Designing a minibinder against an OsmC family protein

The target is an OsmC family protein from a Dehalococcoidia bacterium, and the sequence used here may be just one domain of it.

Target sequence: MTTDRYSKTLVRSYSTGTPGRALVNARNHHFVVDGPSYAGSPGEEIGSGEAFLAGIVSCAVNMVERLARESQIPLQWVNVTAESVRDNEAAPLYVEVSVFNQMHMNFELTGIDDDQAQELVAAYRRR

The site consists of an exposed strand, the loop leading into it and the helices alongside. The design that sits on it is a minibinder of 91 residues.

Starting binder: GIEIYKKDGVTFVSMDAADNPQIAIPAAQFNLYQVAGAYMLKNTAEEVQEILEKAVEQLLKTPFYKNLEIDVDVYKKDGEINVDIFVKKKQ

Predicted complex (target, then binder):
């Protein structure tokens, strides 16, 4: 038995023949990602920024639930919202390419008190 | 920071994600790969390297990203431009 020092995850994306619409593949799963309609893309399926935020919020849910179990905190349910904020008047990262300047997260935690909620989110934040 | 509040008996926690490296690191990579994608098809590897180095300088001026170390390696392999972006938290 060998233990690898590195863990790898492979994700692929490729064209569909419709400009601005890509297929994304991870293991046995596929989903569609669209560019925005203002750039001439279909704008119907989720965008790449939304796919990125989906990874962030789902990881937050899994981590908070894990931390609650490890700390024996009786968390019943957790809902996480992430909002990225782009300042359209701020200097772009590079010519015509901008990035979000801020991200705000909101955690809805059910079944626990305020001290337990603070402990969980602080532990999440440290990770 | 972190802000805790109650609404209708349910506890909510709001936070600015700037200090969480599990968020800041992939966010930096995401944004820098967006720049790479915008310029890879019409520029040489050296030009893409320079573009990304300038983008890193601008990114690190942003408080959300200021505590990161970022290295960019752009090279050509088998006729294709490859971009590796390494991001970690400052020590």

At the outset, the binder's second strand pairs with the target strand running from Met103 to Leu109. The binder's first helix lies across the target's Phe52, Ile56 and Phe100, and both of its helices meet the target loop around Leu93 and Tyr94. All structures and binding effects below are computed, and only experiments could confirm them. Mutations are always in the binder, and each variant is built on and compared with the incumbent, the best design up to that point.

1. Once Phe12Asn + Ile51Trp is introduced, the predicted interaction is about the same as for the starting design. Position 12, on the pairing strand, still rests against the target's Glu108, and Asn adds a hydrogen bond to the target's Asn106. In the second helix, Trp51 touches the target's Leu93 where Ile touched Tyr94. These look like even trades, and neither mutation is kept.

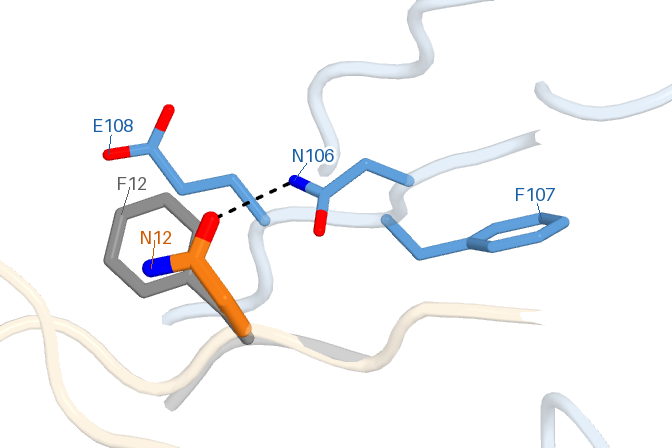
Phe12Asn beside the target's Asn106, Phe107 and Glu108, with the old side chain gray, the new one orange and target residues blue. Each close-up shows one of several predicted models, with close polar atoms joined by dashes; the text follows the consensus of the predictions, so the two can differ.

2. Following Pro26Ala + Asn31Asp, the target is predicted to be bound better than by the incumbent. Both positions are in the first helix. Pro26 lay against the target's Ile56, whereas Ala meets its Phe52, and removing a proline generally favors a regular helix. Asn31 touched only the target's Val99. Asp keeps that contact, forms a salt bridge with the target's Arg86, and both touches Phe100 and hydrogen bonds to its backbone. The carboxylate plausibly anchors the helix to this loop, though the two mutations share the credit. Both are carried forward.

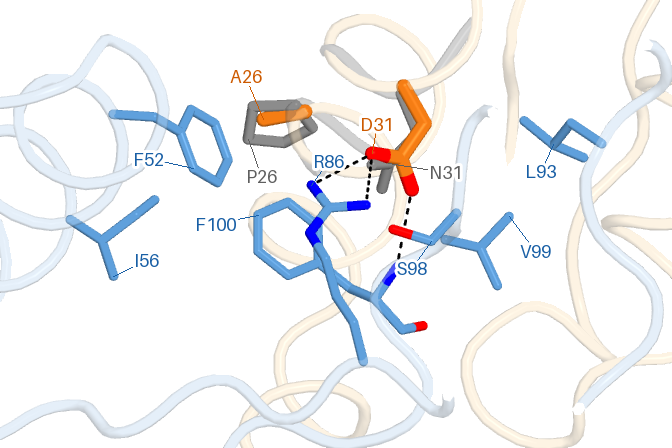
Asn31Asp and Pro26Ala, with target residues including Phe52, Ile56, Arg86, Val99 and Phe100.

3. Next to the incumbent, the Phe12Ile + Lys54His variant is modelled to bind about equally well. Ile12 lies against the target's Asn106 as well as Glu108, and His54, in the second helix, touches the target's Tyr94 just as Lys did. The target's Asn106 swaps hydrogen bond partners, from the binder's Tyr5 to its Ser14. Position 12 apparently has no need of an aromatic ring, but the incumbent stays.

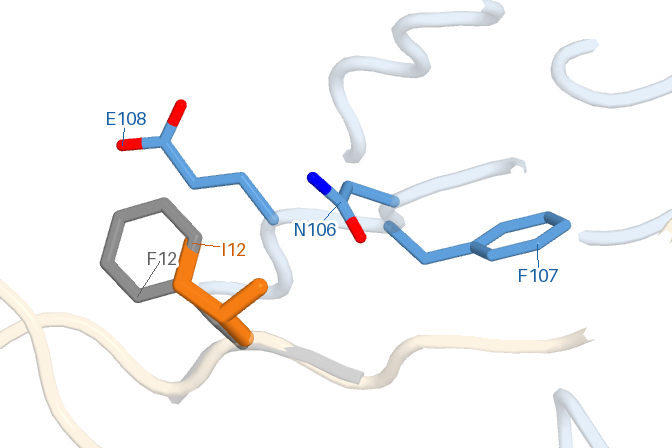
Phe12Ile facing the target's Asn106, Phe107 and Glu108.

4. On this prediction, Val35Ile would make binding stronger. In the first helix, Val35 touched the target's Leu93 and Val97, while Ile touches Tyr94 and Val97. The neighborhood shifts too: the binder's Ala55 moves from the target's Leu93 to Tyr94, its Leu59 reaches the target's Val99, and its Phe64 gains a backbone hydrogen bond with the target's Asn101. One extra carbon seems to seat the binder better against this largely hydrophobic loop. As a lone mutation, Ile35 earns the credit and is kept.

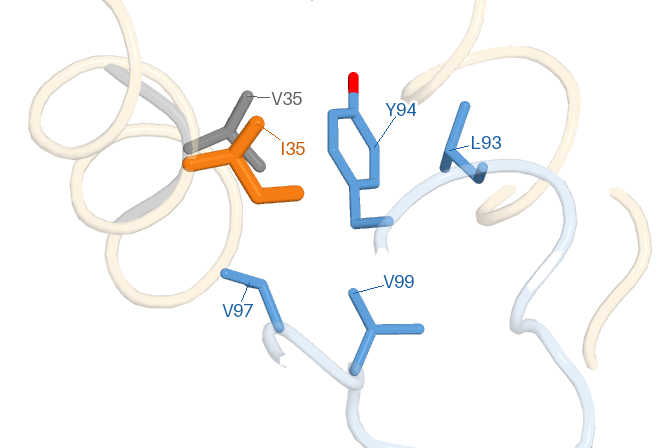
Val35Ile among the target's Leu93, Tyr94, Val97 and Val99.

5. With Ala17Ser, the binder is expected to bind far less tightly. Ala17 sits in the loop just after the pairing strand, where it makes a backbone hydrogen bond with the target's Met103 and nestles against Met103 and Met105. Ser retains the backbone bond but loses the packing, and the binder's Val13 also slips away from the target's Leu109 and Ala117. The likely cause is a hydroxyl placed beside two greasy methionines with no partner to bond to. Ala17 stays.

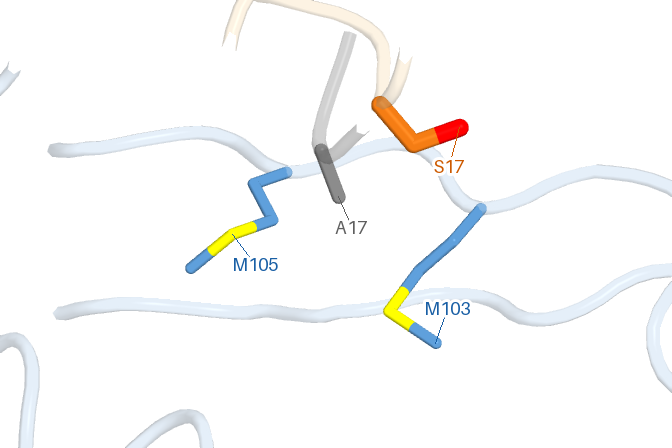
Ala17Ser next to the target's Met103 and Met105.

6. Once Phe12His + Met15Phe + Asp31Phe is introduced, the predicted interaction is undermined. His12 hydrogen bonds to the target's Asn106. Further along the strand, Phe15 keeps Met's contacts with the target's Phe107, Tyr124 and Arg125 and extends to Met105 and Val121. Phe31 still touches the target's Val99 and Phe100, but cannot make the salt bridge to Arg86 or the hydrogen bond to the Phe100 backbone. Those polar losses may outweigh the added packing, although a rigid ring at 15 could also fit poorly. The variant is dropped.

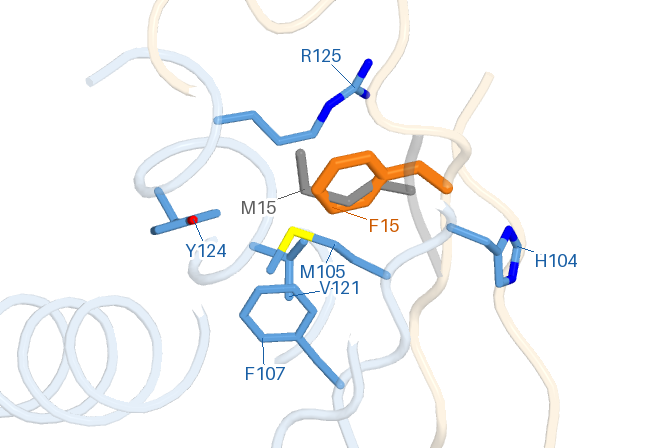
Met15Phe surrounded by the target's Met105, Phe107, Val121, Tyr124 and Arg125.

7. Following Leu52Phe, the target is predicted to be bound about as well as by the incumbent. This position in the binder's second helix has no persistent contact with the target as either Leu or Phe. The binder's Tyr39 and Lys54 pick up contacts around the target's Tyr94 and Val95, with no evident benefit. Leu is retained.

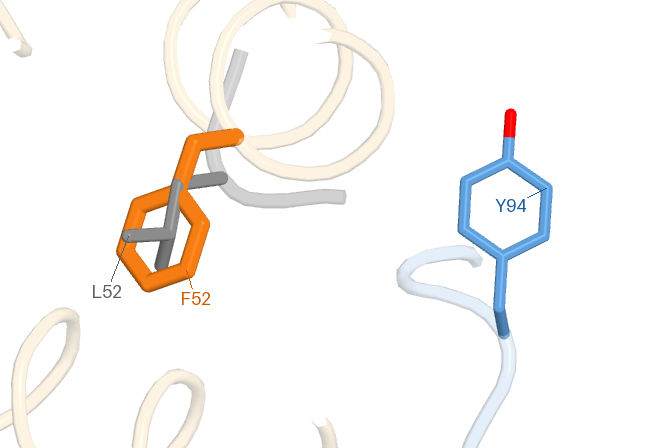
The binder's Leu52Phe, shown with the target's Tyr94.

8. Next to the incumbent, the Phe30Ile + Asp31Asn + Tyr65Phe variant is modelled to bind much worse. The ring of Phe30, in the first helix, spanned the target's Ser48, Gly49, Phe52 and Phe100, and Ile reaches only Phe52. Asn31 holds on to the target's Val99 but gives up Arg86 and Phe100. In the loop after the second helix, Phe65 only grazes the target's Phe100, against which Tyr had rested. All three mutations loosen the hold on that one target residue, which probably explains the large drop without singling out a culprit. None is kept.

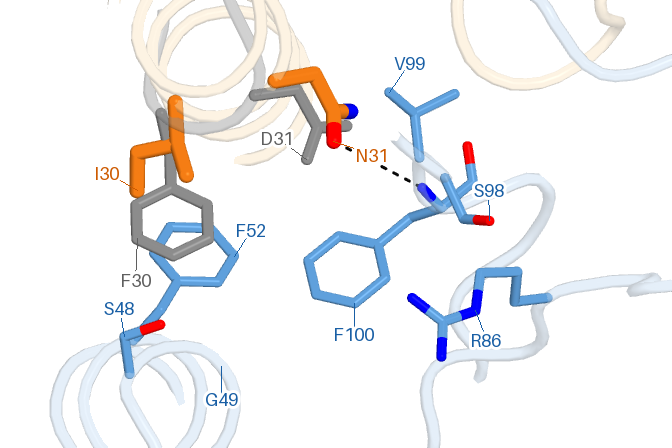
Asp31Asn and Phe30Ile near the target's Ser48, Gly49, Phe52, Arg86, Val99 and Phe100.

9. On this prediction, Ser14Thr + Met15Val would make binding weaker. Thr14 forms a hydrogen bond with the target's Asn106, which Ser only brushed, though the binder's Tyr5 loses its own bond to that residue. Val15 preserves the backbone pairing with the target's Met105 and the contact with Arg125, but no longer reaches Phe107 or Tyr124. Both new residues suit a strand, so the likelier problem is that Val is too short for the space between the target's strand and helix. The incumbent stands.

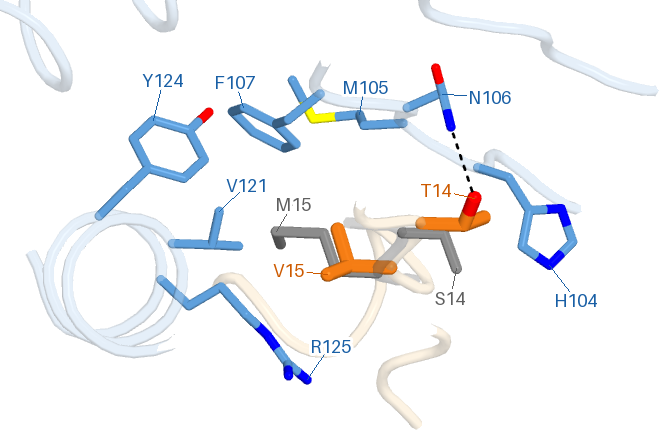
Met15Val and Ser14Thr with the target's Met105, Asn106, Phe107, Tyr124 and Arg125.

10. With Ile2Leu + Phe64Leu, the binder is expected to bind more tightly. Near the N-terminus, Leu2 touches the same target residues as Ile: Val121, Ala122 and Arg125. In the loop after the second helix, Leu64 keeps the target's Phe100 and Met103 and the backbone bond with Asn101, while shedding Phe's packing against Asn101 and Gln102. The binder's Thr62 and Pro63 now reach the target's Asn101, and its Ser14 bonds to Asn106. A smaller hydrophobic residue may let the loop settle closer, but Leu2 could contribute too. Both join the incumbent.

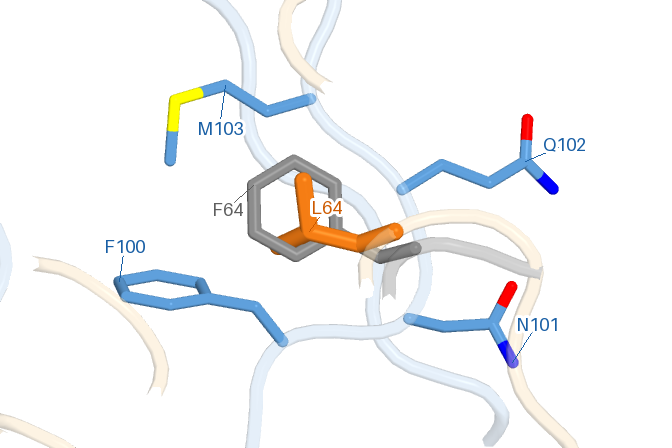
Phe64Leu beside the target's Phe100, Asn101, Gln102 and Met103.

11. Once Ile35Phe + Leu64His is introduced, the predicted interaction is weakened. Phe35 touches the target's Tyr94 and Val97 as Ile did, but the binder's Tyr39 and Gln58 lose contacts with the same loop, perhaps because the ring crowds it. His64 leaves the target's Phe100 and Met103 for the polar Asn101 and Gln102. It still hydrogen bonds to the Asn101 backbone, yet the hydrophobic patch loses its partner. Either change could be responsible, and both are discarded.

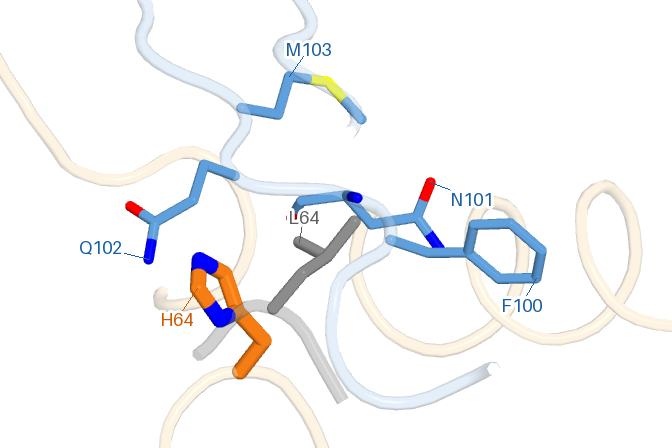
Leu64His with the target's Phe100, Asn101, Gln102 and Met103.

12. Following Tyr39Glu + Leu64Ile, the target is predicted to be bound about as well as by the incumbent. Tyr39, in the first helix, lay against the target's Tyr94 and hydrogen bonded to the Val95 backbone. Glu makes no lasting contact, so those interactions seem dispensable. Ile64, unlike His, preserves the packing with the target's Phe100 and Met103 along with the backbone bond to Asn101, which suggests that either aliphatic shape will serve. The incumbent is unchanged.

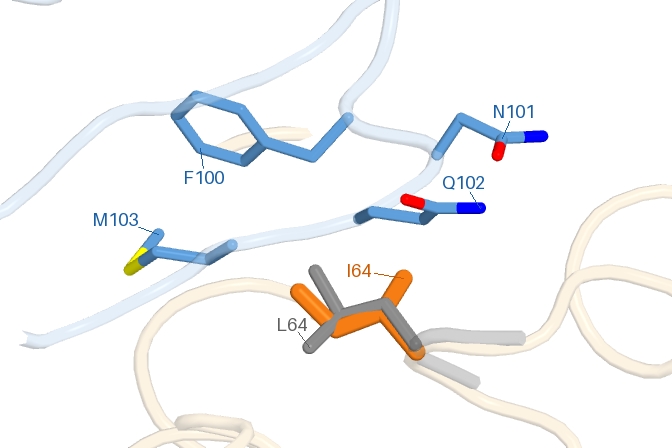
Leu64Ile against the target's Phe100, Asn101, Gln102 and Met103.

13. Next to the incumbent, the Met15Glu + Asp16Gly + Ile51Phe variant is modelled to bind far worse. Glu15 gains a salt bridge with the target's Arg125 and stays on Met105, but abandons Phe107, Val121 and Tyr124. Position 16 hardly touches the target either way, although Gly may make the strand floppier. Phe51 still meets the target's Tyr94, without Ile's backbone hydrogen bond. The binder's Lys6 also loses its salt bridge to the target's Asp114. My main suspect is the charge at 15, since one ion pair is unlikely to repay so much lost hydrophobic contact. Nothing is carried forward.

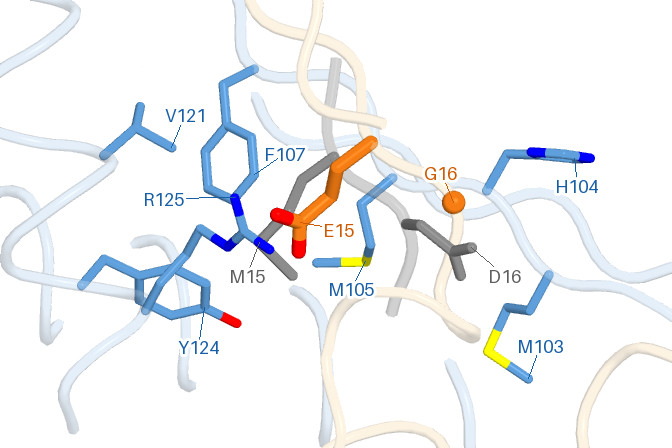
Met15Glu and Asp16Gly near the target's Met103, Met105, Phe107, Val121, Tyr124 and Arg125.

14. On this prediction, Asn20Ser + Ile23Val + Gln58Asn would make binding stronger. In the loop before the first helix, Asn20 hydrogen bonded to the backbone of the target's Tyr124, whereas Ser rests against Arg125. Within that helix, Val23 keeps Ile's contacts with the target's Ile56, Met105 and Tyr124, and in the second helix Asn58 stays on the target's Leu93. Each side chain gets smaller, which might ease the fit, but the contacts do not really explain the gain. All three are kept.

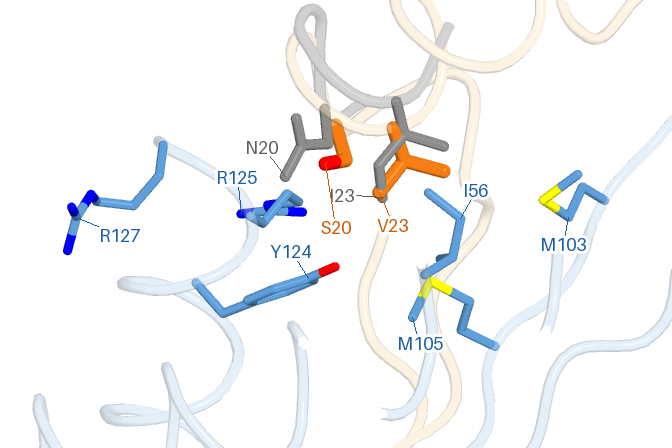
Ile23Val and Asn20Ser with the target's Ile56, Met105, Tyr124 and Arg125.

15. With Asp31Asn + Thr62Glu, the binder is expected to bind less tightly. Asn31 touches the target's Val99 and Phe100 but lacks Asp's hydrogen bond to the Phe100 backbone. In the binder's loop, Glu62 leans on the target's Asn101, which Thr only skimmed, while Pro63 loses that contact. Asp31 no longer shows the salt bridge to the target's Arg86 in this incumbent, so the backbone bond looks like its more consistent asset. Glu62 may share the blame, and the variant is set aside.

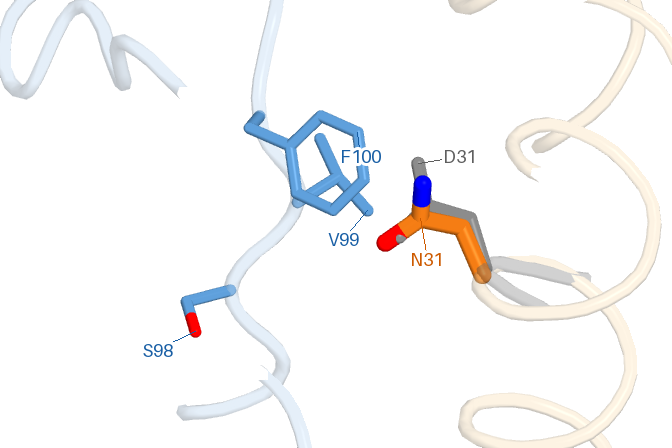
Asp31Asn beside the target's Ser98, Val99 and Phe100.

16. Once Phe12Ile + Val13Arg + Leu64Glu is introduced, the predicted interaction is severely undermined. Ile12 stays on the target's Glu108 and was tolerated earlier, so suspicion falls on the other two. Val13 fitted among the target's Leu109, Ala117 and Val121. Arg loses Leu109 and stretches out to hydrogen bond with the target's Gln118 and the Asp114 backbone, while the binder's Leu2 comes off that helix. Glu64, like His, deserts the target's Phe100 and Met103, and it also loses the backbone bond with Asn101. Charges in two hydrophobic spots probably account for the damage, and the incumbent stays.

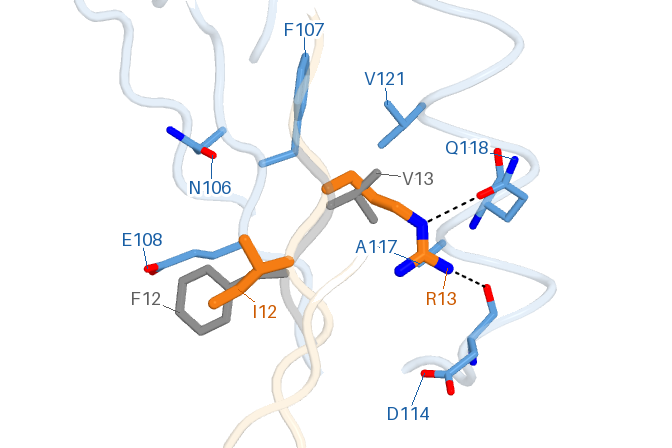
Val13Arg and Phe12Ile with target residues including Glu108, Asp114, Ala117, Gln118 and Val121.

17. Following Asp19Gln + Ala38Trp, the target is predicted to be bound about as well as by the incumbent. Gln19, in the loop before the first helix, adds a hydrogen bond to the target's Arg125, which Asp simply lay against. Within the helix, Trp38 covers the target's Glu96 and Val97, where Ala scarcely reached Val97. These additions lie at the edge of the site and may be too exposed to count for much. Neither is kept.

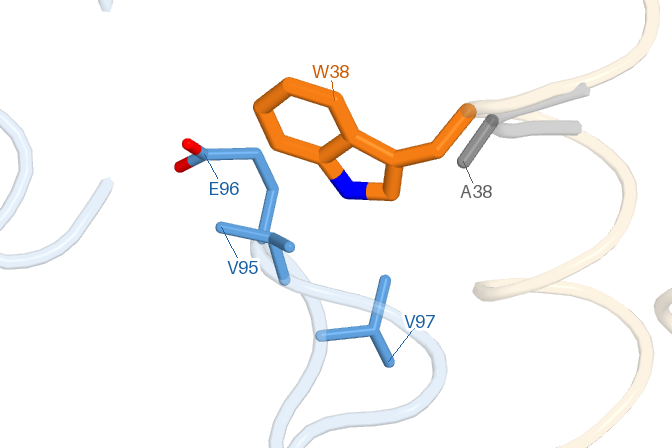
Ala38Trp next to the target's Val95, Glu96 and Val97.

The best design overall is variant 14, which carries Ile2Leu + Asn20Ser + Ile23Val + Pro26Ala + Asn31Asp + Val35Ile + Gln58Asn + Phe64Leu. It is predicted to bind far better than the starting design, and its interface is modelled with confidence.

Final binder: GLEIYKKDGVTFVSMDAADSPQVAIAAAQFDLYQIAGAYMLKNTAEEVQEILEKAVENLLKTPLYKNLEIDVDVYKKDGEINVDIFVKKKQ

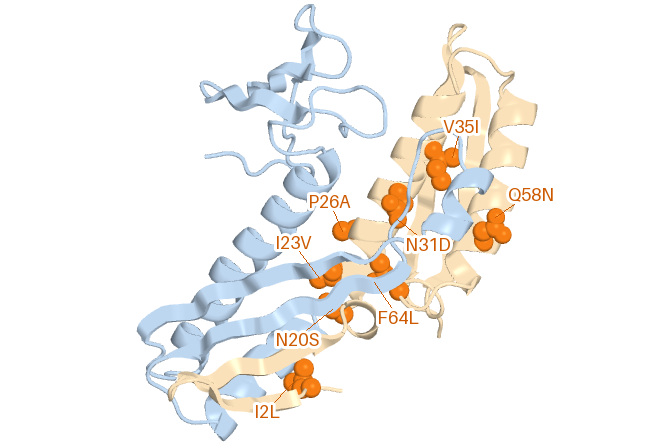
The whole final complex, with the target pale blue, the binder pale orange and the side chains that differ from the start as orange spheres.

So what does this target want? The predictions favor a binder strand paired with the target's Met103 to Leu109, with hydrophobic side chains of the right size along it: compact Val at 13, long and flexible Met at 15, and Ala at 17 just beyond. Ala17 and the helix residue Ile35 have the cleanest support, since each was examined by a single mutation.

Elsewhere, the predictions favor a well covered target Phe100, with the binder's Phe30 against it, Asp31 bonded to its backbone, and Leu or Ile at 64 bridging it and Met103. Ile35 suits the target's Tyr94 and Val97. Leu2, Ser20, Val23, Ala26 and Asn58 accompany predicted gains, though only in combination, and binder positions 12, 19, 38, 39, 52 and 54 appear tolerant.

The changes to avoid, on these predictions, are polar or charged side chains at binder positions 13, 15, 17 and 64, a shorter residue at 15 or 30, and the loss of Asp31. Extra hydrogen bonds or salt bridges do not rescue any variant here that gives up packing at those hydrophobic positions.